The target was a PqqD family protein from the Bacteroidota/Chlorobiota group.

Target sequence: MDFLRRRKILKDKNYLDLTPVRKVEYEQEGNLVTLLIPKFTSAFAVKFIVPRMKSRYIKLKLDELGSASWLEIDDNTNVRELCNRLRNKLGDKIEPVEERLTRFLTRLYMEKIISFKEIEGEKL

Starting nanobody, numbered sequentially along the chain: ELQLVESGGGLVQAGGSLTVSCAASGSISDALVMGWSRQAPGKERELVAEITLLGRTSYADTVKGRFTISRDNAKNTLYLQMNSLKPEDTAMYYCAAVTPSPRFRRLTDYWGQGTQVTVSG

Here is the predicted structure of the unmutated complex.
Amino acid sequence: MDFLRRRKILKDKNYLDLTPVRKVEYEQEGNLVTLLIPKFTSAFAVKFIVPRMKSRYIKLKLDELGSASWLEIDDNTNVRELCNRLRNKLGDKIEPVEERLTRFLTRLYMEKIISFKEIEGEKL
Amino acid sequence: ELQLVESGGGLVQAGGSLTVSCAASGSISDALVMGWSRQAPGKERELVAEITLLGRTSYADTVKGRFTISRDNAKNTLYLQMNSLKPEDTAMYYCAAVTPSPRFRRLTDYWGQGTQVTVSG
């Protein structure tokens, strides 16, 4: 799904009702997460270019709040409930939690690091 | 407000190469995604290539292996290198960016006015 379509879908949705789904692997050390983001996704690049590279991934280290937010995603809980859980765990550190989480998830979605269950399978 | 201005379009023979550029009026370092779309007369606009903030690229099947998108955040410029051009690549090429925007609290889309690429032969 191209970025113009991804952008258009976001305009029509209330984020609090969306259920984020992780689309990349990650490593965890203590409470900190490092995302393992594939450099290439096309079948050609994966077959012919990636095996010749020194690294298959861009590693993106998340800070404490980003790591907690990522770890709370279970592929079955909407953003509204995720906000409640994060507020209970982190208190004032994550406030305003709805704005912070929505902004975080939007950046991840535009990068294809997450999707949302409610829009998976929508045509282009 | 970010303004995008394309340049580098023109007439080129089939099999030739051309680079189009998109100059931004301000910083593109926060642009979550930038890309090129194209529109031929009587056809719908289609995405040609995109590049994310992390530098990840993707291409339309019709241009894979022939076109290369890149962005230079220090110069606030997006590029599209087009090789092995075909008459079917003839179109108006538009630059686009998606950025966080204070006005809209979420995301803002910016578009250039386009640069014409015409492939003869």
């Amino acid at each position: 799904m191209d970025f113009l379509r991804r952008r258009k879908i976001l305009k029509d949705k209330n984020y609090l009702d969306l259920t984020p789904v992780r689309k990349v692997e990650y490593e965890q050390e203590g409470n900190l997460v490092t995302l393992l983001i594939p450099k290439f996704t096309s079948a050609f690049a994966v077959k012919f270019i990636v095996p010749r590279m020194k690294s298959r991934y861009i590693k993106l280290k998340l800070d404490e709040l980003g790591s907690a937010s990522w770890l709370e995603i279970d592929d079955n809980t909407n953003v509204r409930e995720l906000c409640n859980r994060l507020r209970n765990k982190l208190g004032d550190k994550i406030e305003p939690v709805e704005e912070r989480l929505t902004r975080f998830l939007t950046r991840l979605y535009m990068e294809k690091i997450i999707s949302f269950k409610e829009i998976e399978g929508e045509k282009l | 407000e970010l303004q995008l201005v394309e340049s580098g379009g023109g007439l080129v023979q089939a099999g030739g190469s051309l680079t189009v550029s998109c100059a931004a009026s301000g910083s593109i370092s926060d642009a979550l995604v930038m890309g090129w779309s194209r529109q031929a007369p009587g056809k719908e606009r289609e995405l040609v290539a995109e590049i994310t903030l992390l530098g990840r690229t993707s291409y339309a099947d019709t241009v894979k292996g022939r076109f290369t998108i890149s962005r230079d955040n220090a110069k606030n410029t997006l590029y599209l290198q087009m090789n092995s051009l075909k008459p079917e690549d003839t179109a108006m090429y538009y630059c686009a960016a998606v950025t966080p925007s204070p006005r809209f609290r979420r995301l803002t889309d910016y578009w250039g006015q386009g640069t014409q690429v015409t492939v003869s032969g």

All structures and effects on binding described here were computed, and none was measured in an experiment.

## Trial 1: V33L

The binder's Val33, in CDR1, rested against target Phe3 and Met110. With leucine in its place, predicted affinity fell sharply, and the starting design remained the baseline. No reliable binding pose emerged, suggesting that the site had little room for even one extra carbon.

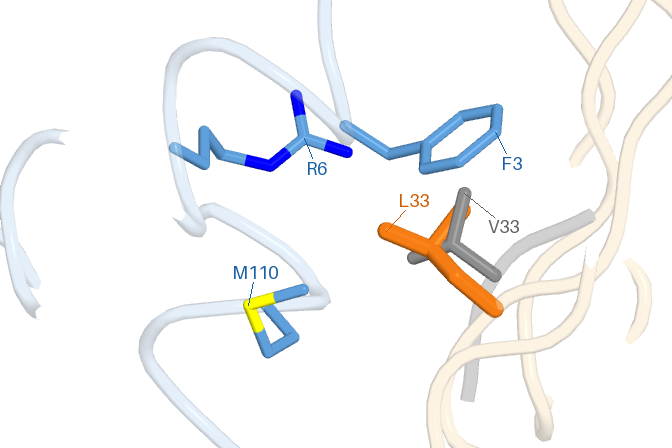
V33L beside target Phe3, Arg6 and Met110, with the old side chain gray, the new one orange and target residues blue. The close-ups each come from a single predicted structure, whose polar contacts are dashed; the discussion ignores those that don't recur across predictions.

## Trial 2: V98F

Val98, in the binder's CDR3, also touched target Phe3. Changing it to phenylalanine brought a steep fall in predicted affinity. The variant could not be placed confidently on the target, perhaps because a rigid ring crowded the space that Phe3 occupied.

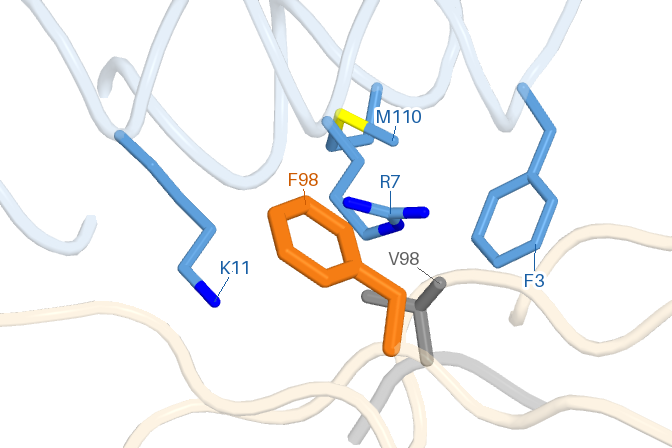
V98F with target Phe3, Arg7, Lys11 and Met110.

## Trial 3: L32W

Tryptophan replaced Leu32, a CDR1 residue lying against target Arg107 and Met110. Predicted affinity fell. The ring met target Arg103, Thr106 and Arg107 but no longer Met110, and binder Asp109 lost its salt bridge to target Lys11. These losses may have outweighed new hydrogen bonds from the CDR2 backbone to target Glu111.

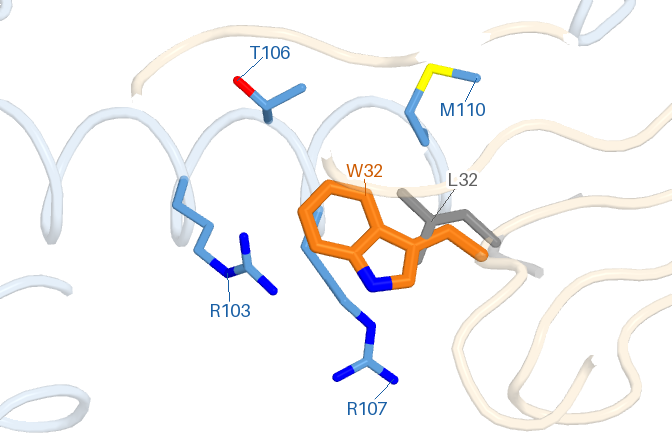
L32W among target Arg103, Thr106, Arg107 and Met110.

## Trial 4: R106G

Arg106 in CDR3, which had no consistent contact with the target, became glycine. Predicted affinity held steady, and the baseline kept its arginine. Glycine made no lasting contact either, so the side chain probably contributed little in this design.

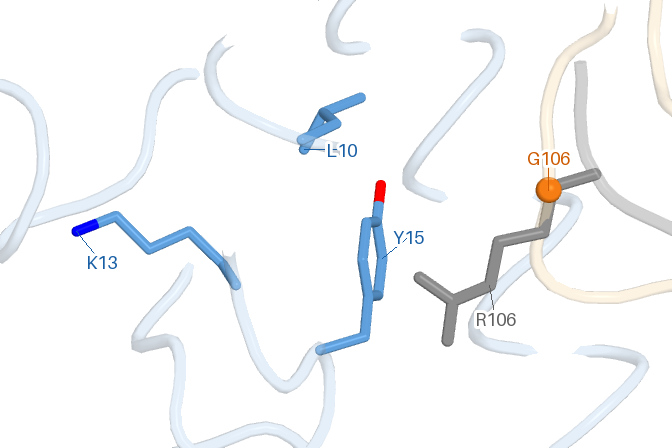
R106G near target Leu10, Lys13 and Tyr15.

## Trial 5: L32I+L107D

Two binder leucines changed together. Leu32 touched target Arg107 and Met110, while Leu107 in CDR3 lay against target Arg7, Thr106 and Met110 and hydrogen-bonded to Arg7 through its backbone. Predicted affinity fell far below the baseline, and no dependable pose remained. Placing aspartate's charge against methionine was a plausible cause, although the isoleucine could also have contributed.

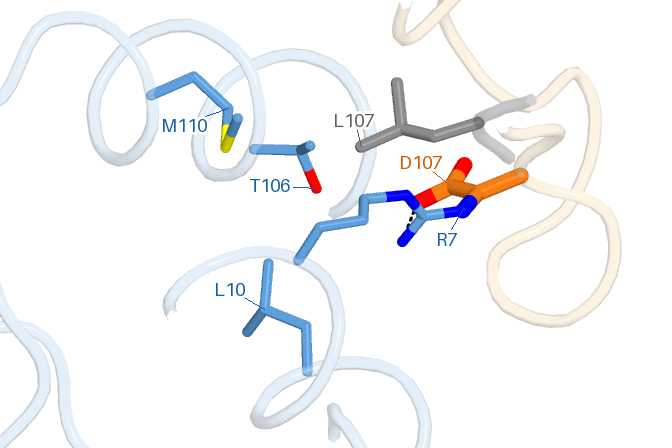
L107D with target Arg7, Leu10, Thr106 and Met110.

## Trial 6: R56F

Arg56 in CDR2 leaned on target Ile37 and Ile58 and hydrogen-bonded to the target backbone at Pro38 and Glu111. Phenylalanine here caused a large fall in predicted affinity, leaving the binding geometry uncertain. A ring might have suited the isoleucines, but it could not donate arginine's hydrogen bonds, which probably helped anchor the loop.

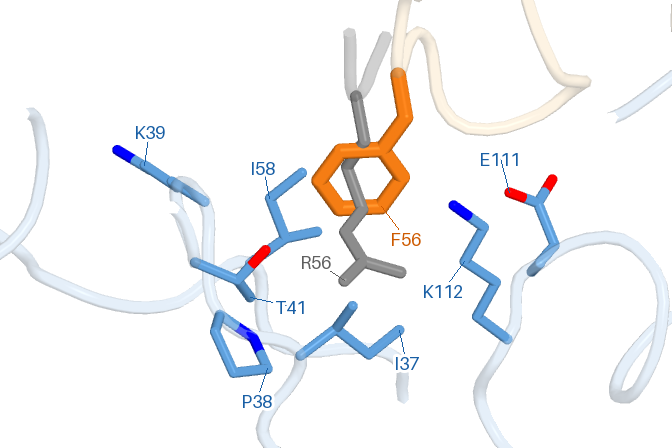
R56F with target Ile37, Pro38, Ile58 and Glu111.

## Trial 7: V33F

Phenylalanine replaced binder Val33 at its contact with target Phe3 and Met110. Predicted affinity fell steeply, and no convincing complex formed. As with leucine, hydrophobic character apparently could not compensate for extra bulk.

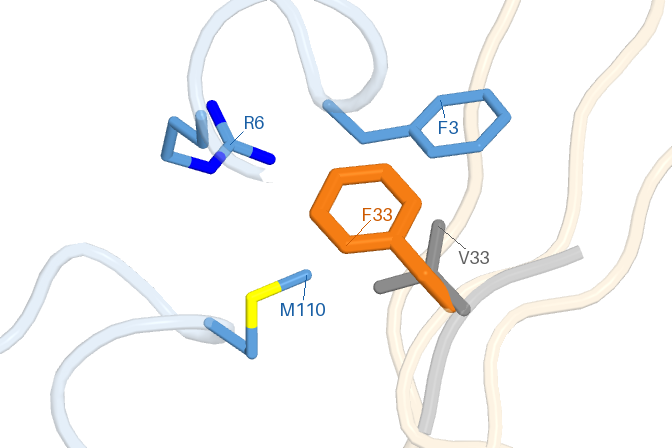
V33F beside target Phe3, Arg6 and Met110.

## Trial 8: L53Q

Leu53 in CDR2 only grazed target Glu111. When it became glutamine, predicted affinity rose, and this variant became the baseline. Gln53 itself made similarly slight contact, but the backbone of neighboring Leu54 gained a hydrogen bond to Glu111. The benefit may have been indirect, with a polar residue letting the loop settle more favorably beside the carboxylate.

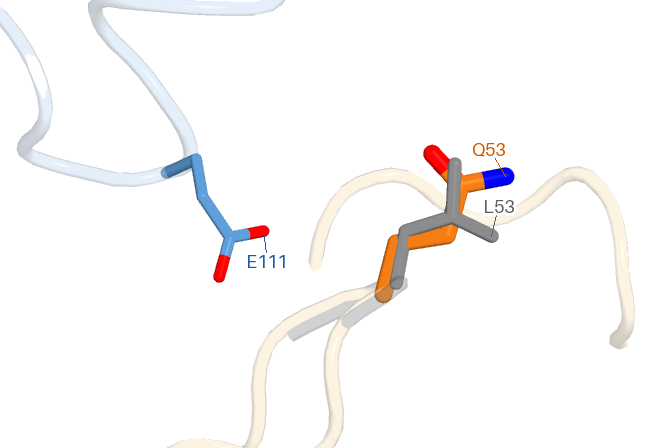
L53Q next to target Glu111.

## Trial 9: V33F

The V33F change was repeated on the baseline carrying Gln53, where binder Val33 still touched target Phe3 and Met110. Again predicted affinity fell sharply, with no reliable pose. The change in CDR2 had apparently done nothing to make room for a ring here.

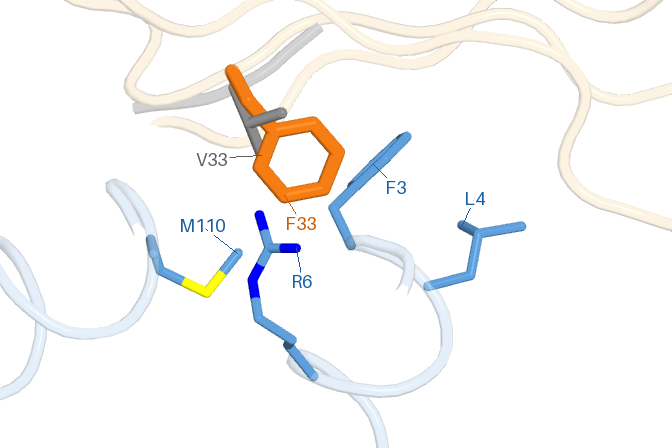
V33F laid onto the earlier design's pose, with target Phe3, Leu4, Arg6 and Met110.

## Trial 10: G35K

Lysine replaced Gly35, a CDR1 residue in marginal contact with target Phe3. The result was a large fall in predicted affinity and no well-defined complex. A long, charged side chain probably fitted poorly so close to the target's nonpolar ring.

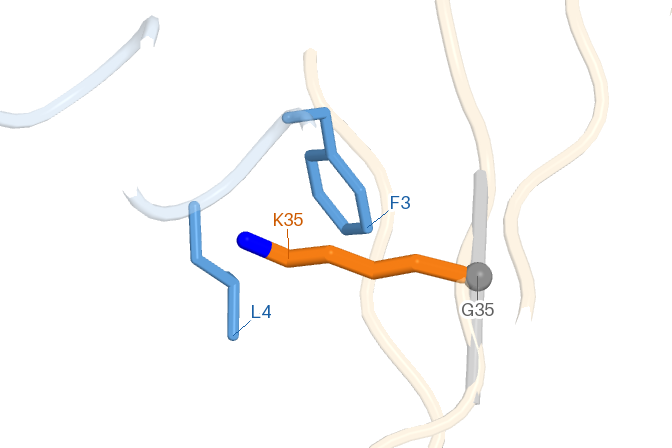
G35K laid onto the earlier design's pose, with target Phe3 and Leu4.

## Trial 11: V98M

Binder Val98, still against target Phe3, became methionine. Predicted affinity was essentially unchanged, and valine was retained. Met98 kept the Phe3 contact and reached target Arg7, while binder Arg105 met target Glu99, all without a net benefit. Methionine's flexibility may explain why it was tolerated where phenylalanine was not.

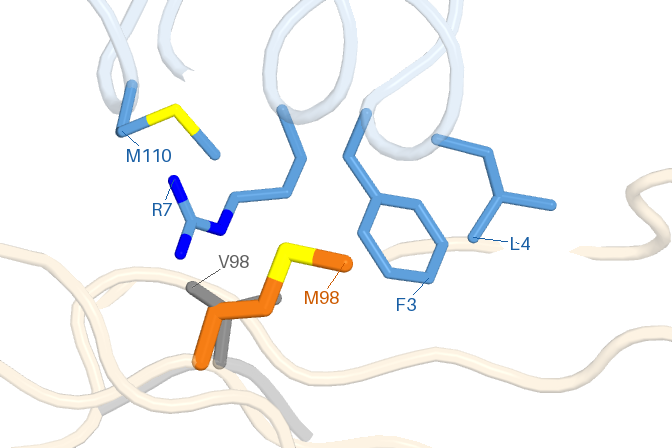
V98M with target Phe3, Leu4, Arg7 and Met110.

## Trial 12: F104I

Phe104 in CDR3 rested on target Arg103. Substituting isoleucine left predicted affinity about level, so the baseline stood. Ile104 touched target Glu99 instead, suggesting an exchange of contacts of similar worth.

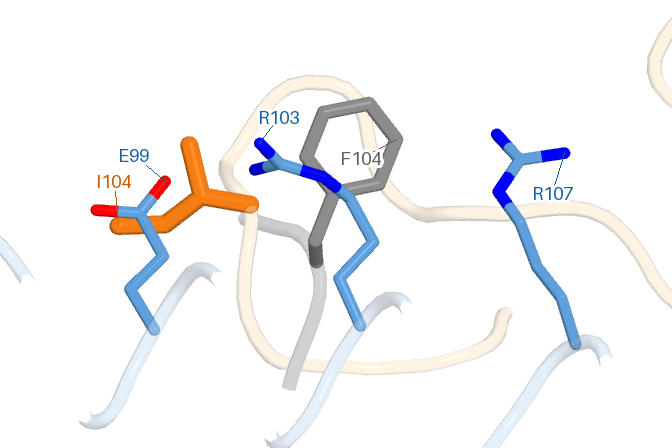
F104I near target Glu99, Arg103 and Arg107.

## Trial 13: M34W+L107E

Met34 in CDR1, which only brushed target Phe3, became tryptophan. Binder Leu107, which contacted target Arg7, Thr106 and Met110, became glutamate. Predicted affinity fell greatly, and the variant found no convincing pose. The resemblance to trial 5 suggested that an acid suited binder position 107 poorly, but neither trial isolated that change, and the bulky tryptophan could have disturbed the nanobody itself.

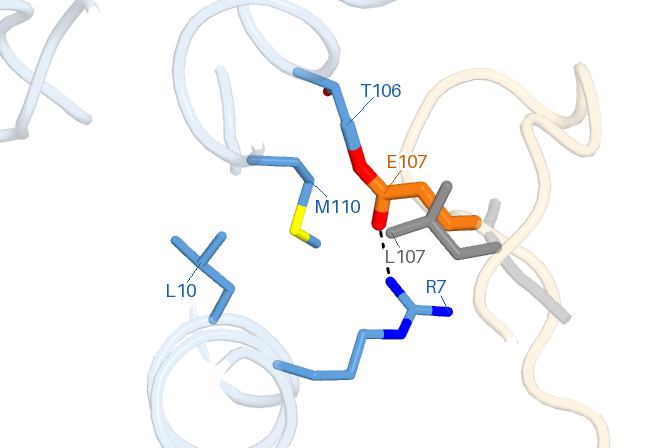
L107E with target Arg7, Leu10, Thr106 and Met110.

## Trial 14: P100Y

Pro100 in CDR3 had no persistent target contact. With tyrosine there, predicted affinity rose, and the change joined Gln53 in the baseline. Tyr100 lay against target Tyr15, Thr102, Arg103 and Thr106 and hydrogen-bonded to Thr102. Its ring probably helped by covering helical surface that proline had left unused.

Elsewhere, binder Val98 reached target Arg7 and Met110, and the Gln53 backbone bonded to target Glu111. Binder Leu47 lost contact with target Leu4, and binder Asp109 lost its salt bridge to target Lys11.

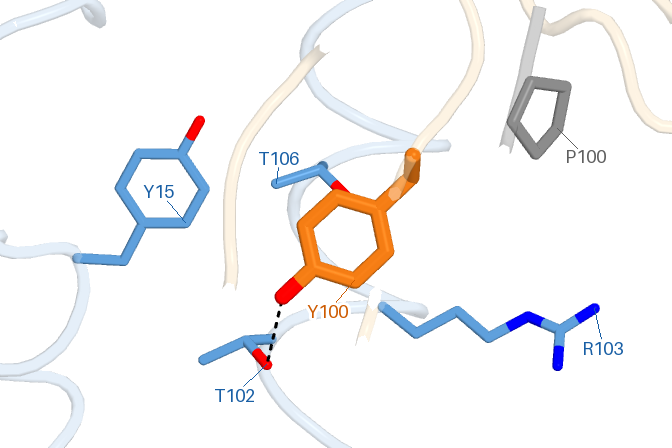
P100Y among target Tyr15, Thr102, Arg103 and Thr106.

## Trial 15: T108V+D109E

In CDR3, Thr108 scarcely reached target Arg7, whereas Asp109 lay against it and formed a salt bridge. Changing them to valine and glutamate produced a rise in predicted affinity, and both entered the baseline.

Val108 remained peripheral, while Glu109 kept the salt bridge and also touched target Leu4, as framework Leu47 now did again. Binder Tyr100 moved its hydrogen bond from target Thr102 to Glu99 and lost contact with target Tyr15. Glutamate's longer reach may have helped, but the gain could be assigned only to the pair.

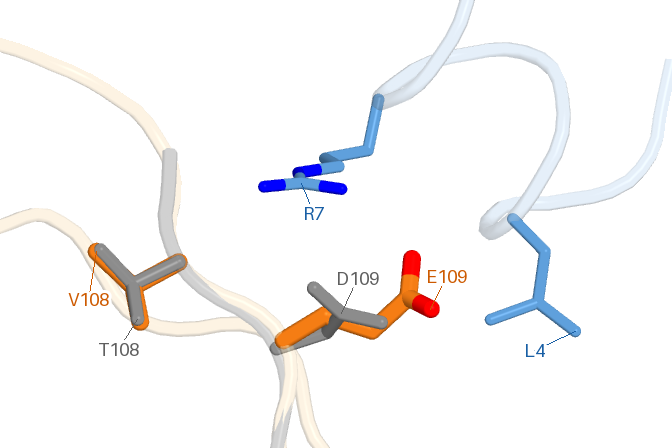
T108V+D109E beside target Leu4 and Arg7.

## Trial 16: V33H+P102R

Histidine replaced binder Val33 against target Phe3 and Met110, and arginine replaced Pro102, a CDR3 residue just within reach of target Glu99. Predicted affinity fell a long way.

His33 kept both contacts and hydrogen-bonded to the Met110 backbone. Arg102 formed a salt bridge with Glu99 but sat close to the like charge of target Arg103. Meanwhile, binder Glu50 lost its salt bridge to target Arg6, and binder Tyr100 lost its hold on Glu99. Crowding, repulsion or both may have outweighed the new bonds.

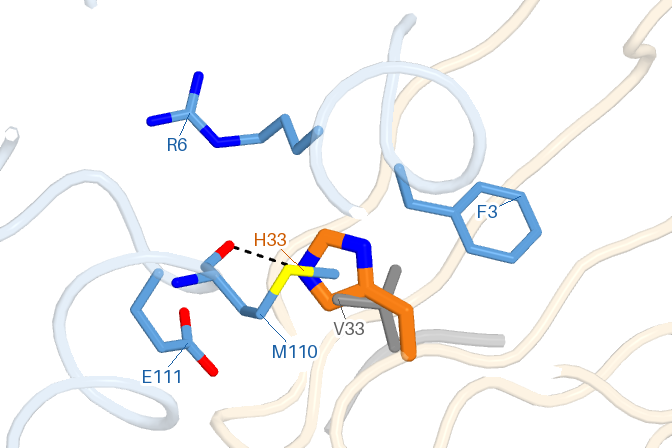
V33H with target Phe3, Arg6, Met110 and Glu111.

## Trial 17: Y100K

Binder Tyr100 hydrogen-bonded to target Glu99 and also covered target Thr102, Arg103 and Thr106. On its replacement by lysine, predicted affinity fell sharply, and no trustworthy pose remained. Lost contacts alone seemed an incomplete explanation, since proline had been tolerated without them. A positive charge near target Arg103 may have added a penalty.

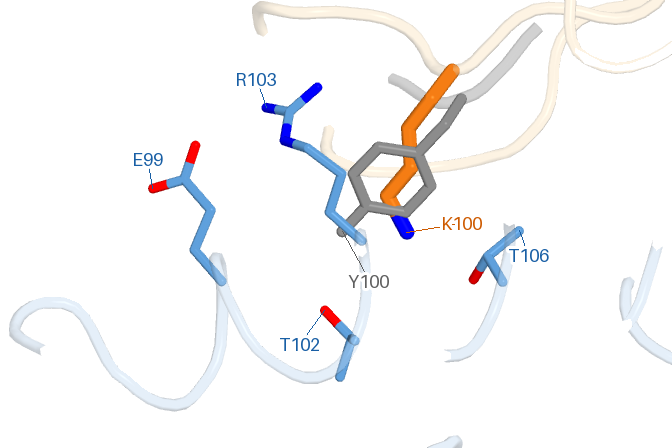
Y100K among target Glu99, Thr102, Arg103 and Thr106.

## The final design and the target's preferences

The best design in the series was the baseline from trial 15, carrying L53Q+P100Y+T108V+D109E. Its predicted affinity stood far above that of the start, and its interface was modelled with confidence.

Final sequence: ELQLVESGGGLVQAGGSLTVSCAASGSISDALVMGWSRQAPGKERELVAEITQLGRTSYADTVKGRFTISRDNAKNTLYLQMNSLKPEDTAMYYCAAVTYSPRFRRLVEYWGQGTQVTVSG

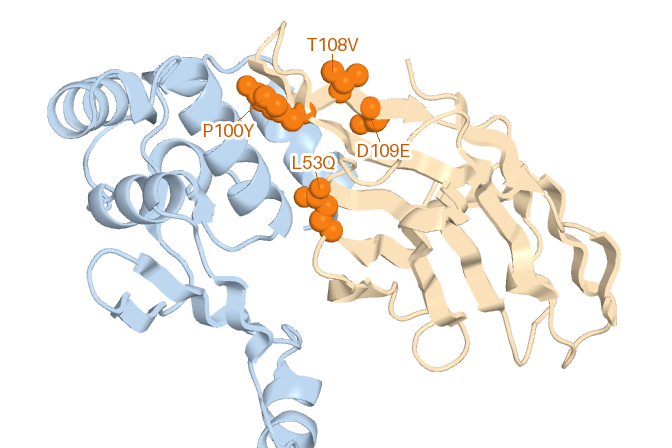
The whole final complex, with the target pale blue, the binder pale orange and side chains that differ from the start as orange spheres.

The predictions favored a close hydrophobic fit around target Phe3 and Met110. On the binder, this meant leucine at 32, compact valine at 33, valine or flexible methionine at 98, and probably leucine at 107, with glycine leaving room at 35.

Polar contacts surrounded this center. In CDR2, Glu50 paired with target Arg6, Arg56 bonded to the target backbone, and residues 52 to 54 engaged target Glu111, with glutamine preferred to leucine at 53. In CDR3, the predictions favored tyrosine at 100 against the target helix, and Val108 together with Glu109, whose charge complemented target Arg7. Binder positions 104 and 106 tolerated the changes tried.

The changes to avoid, by the same predictions, were added bulk at binder position 33, large rings at 32 or 98, lysine at 35 or 100, and a nonpolar ring in place of Arg56. Acids at 107 and arginine at 102 were also suspect, though each was tried only alongside another change.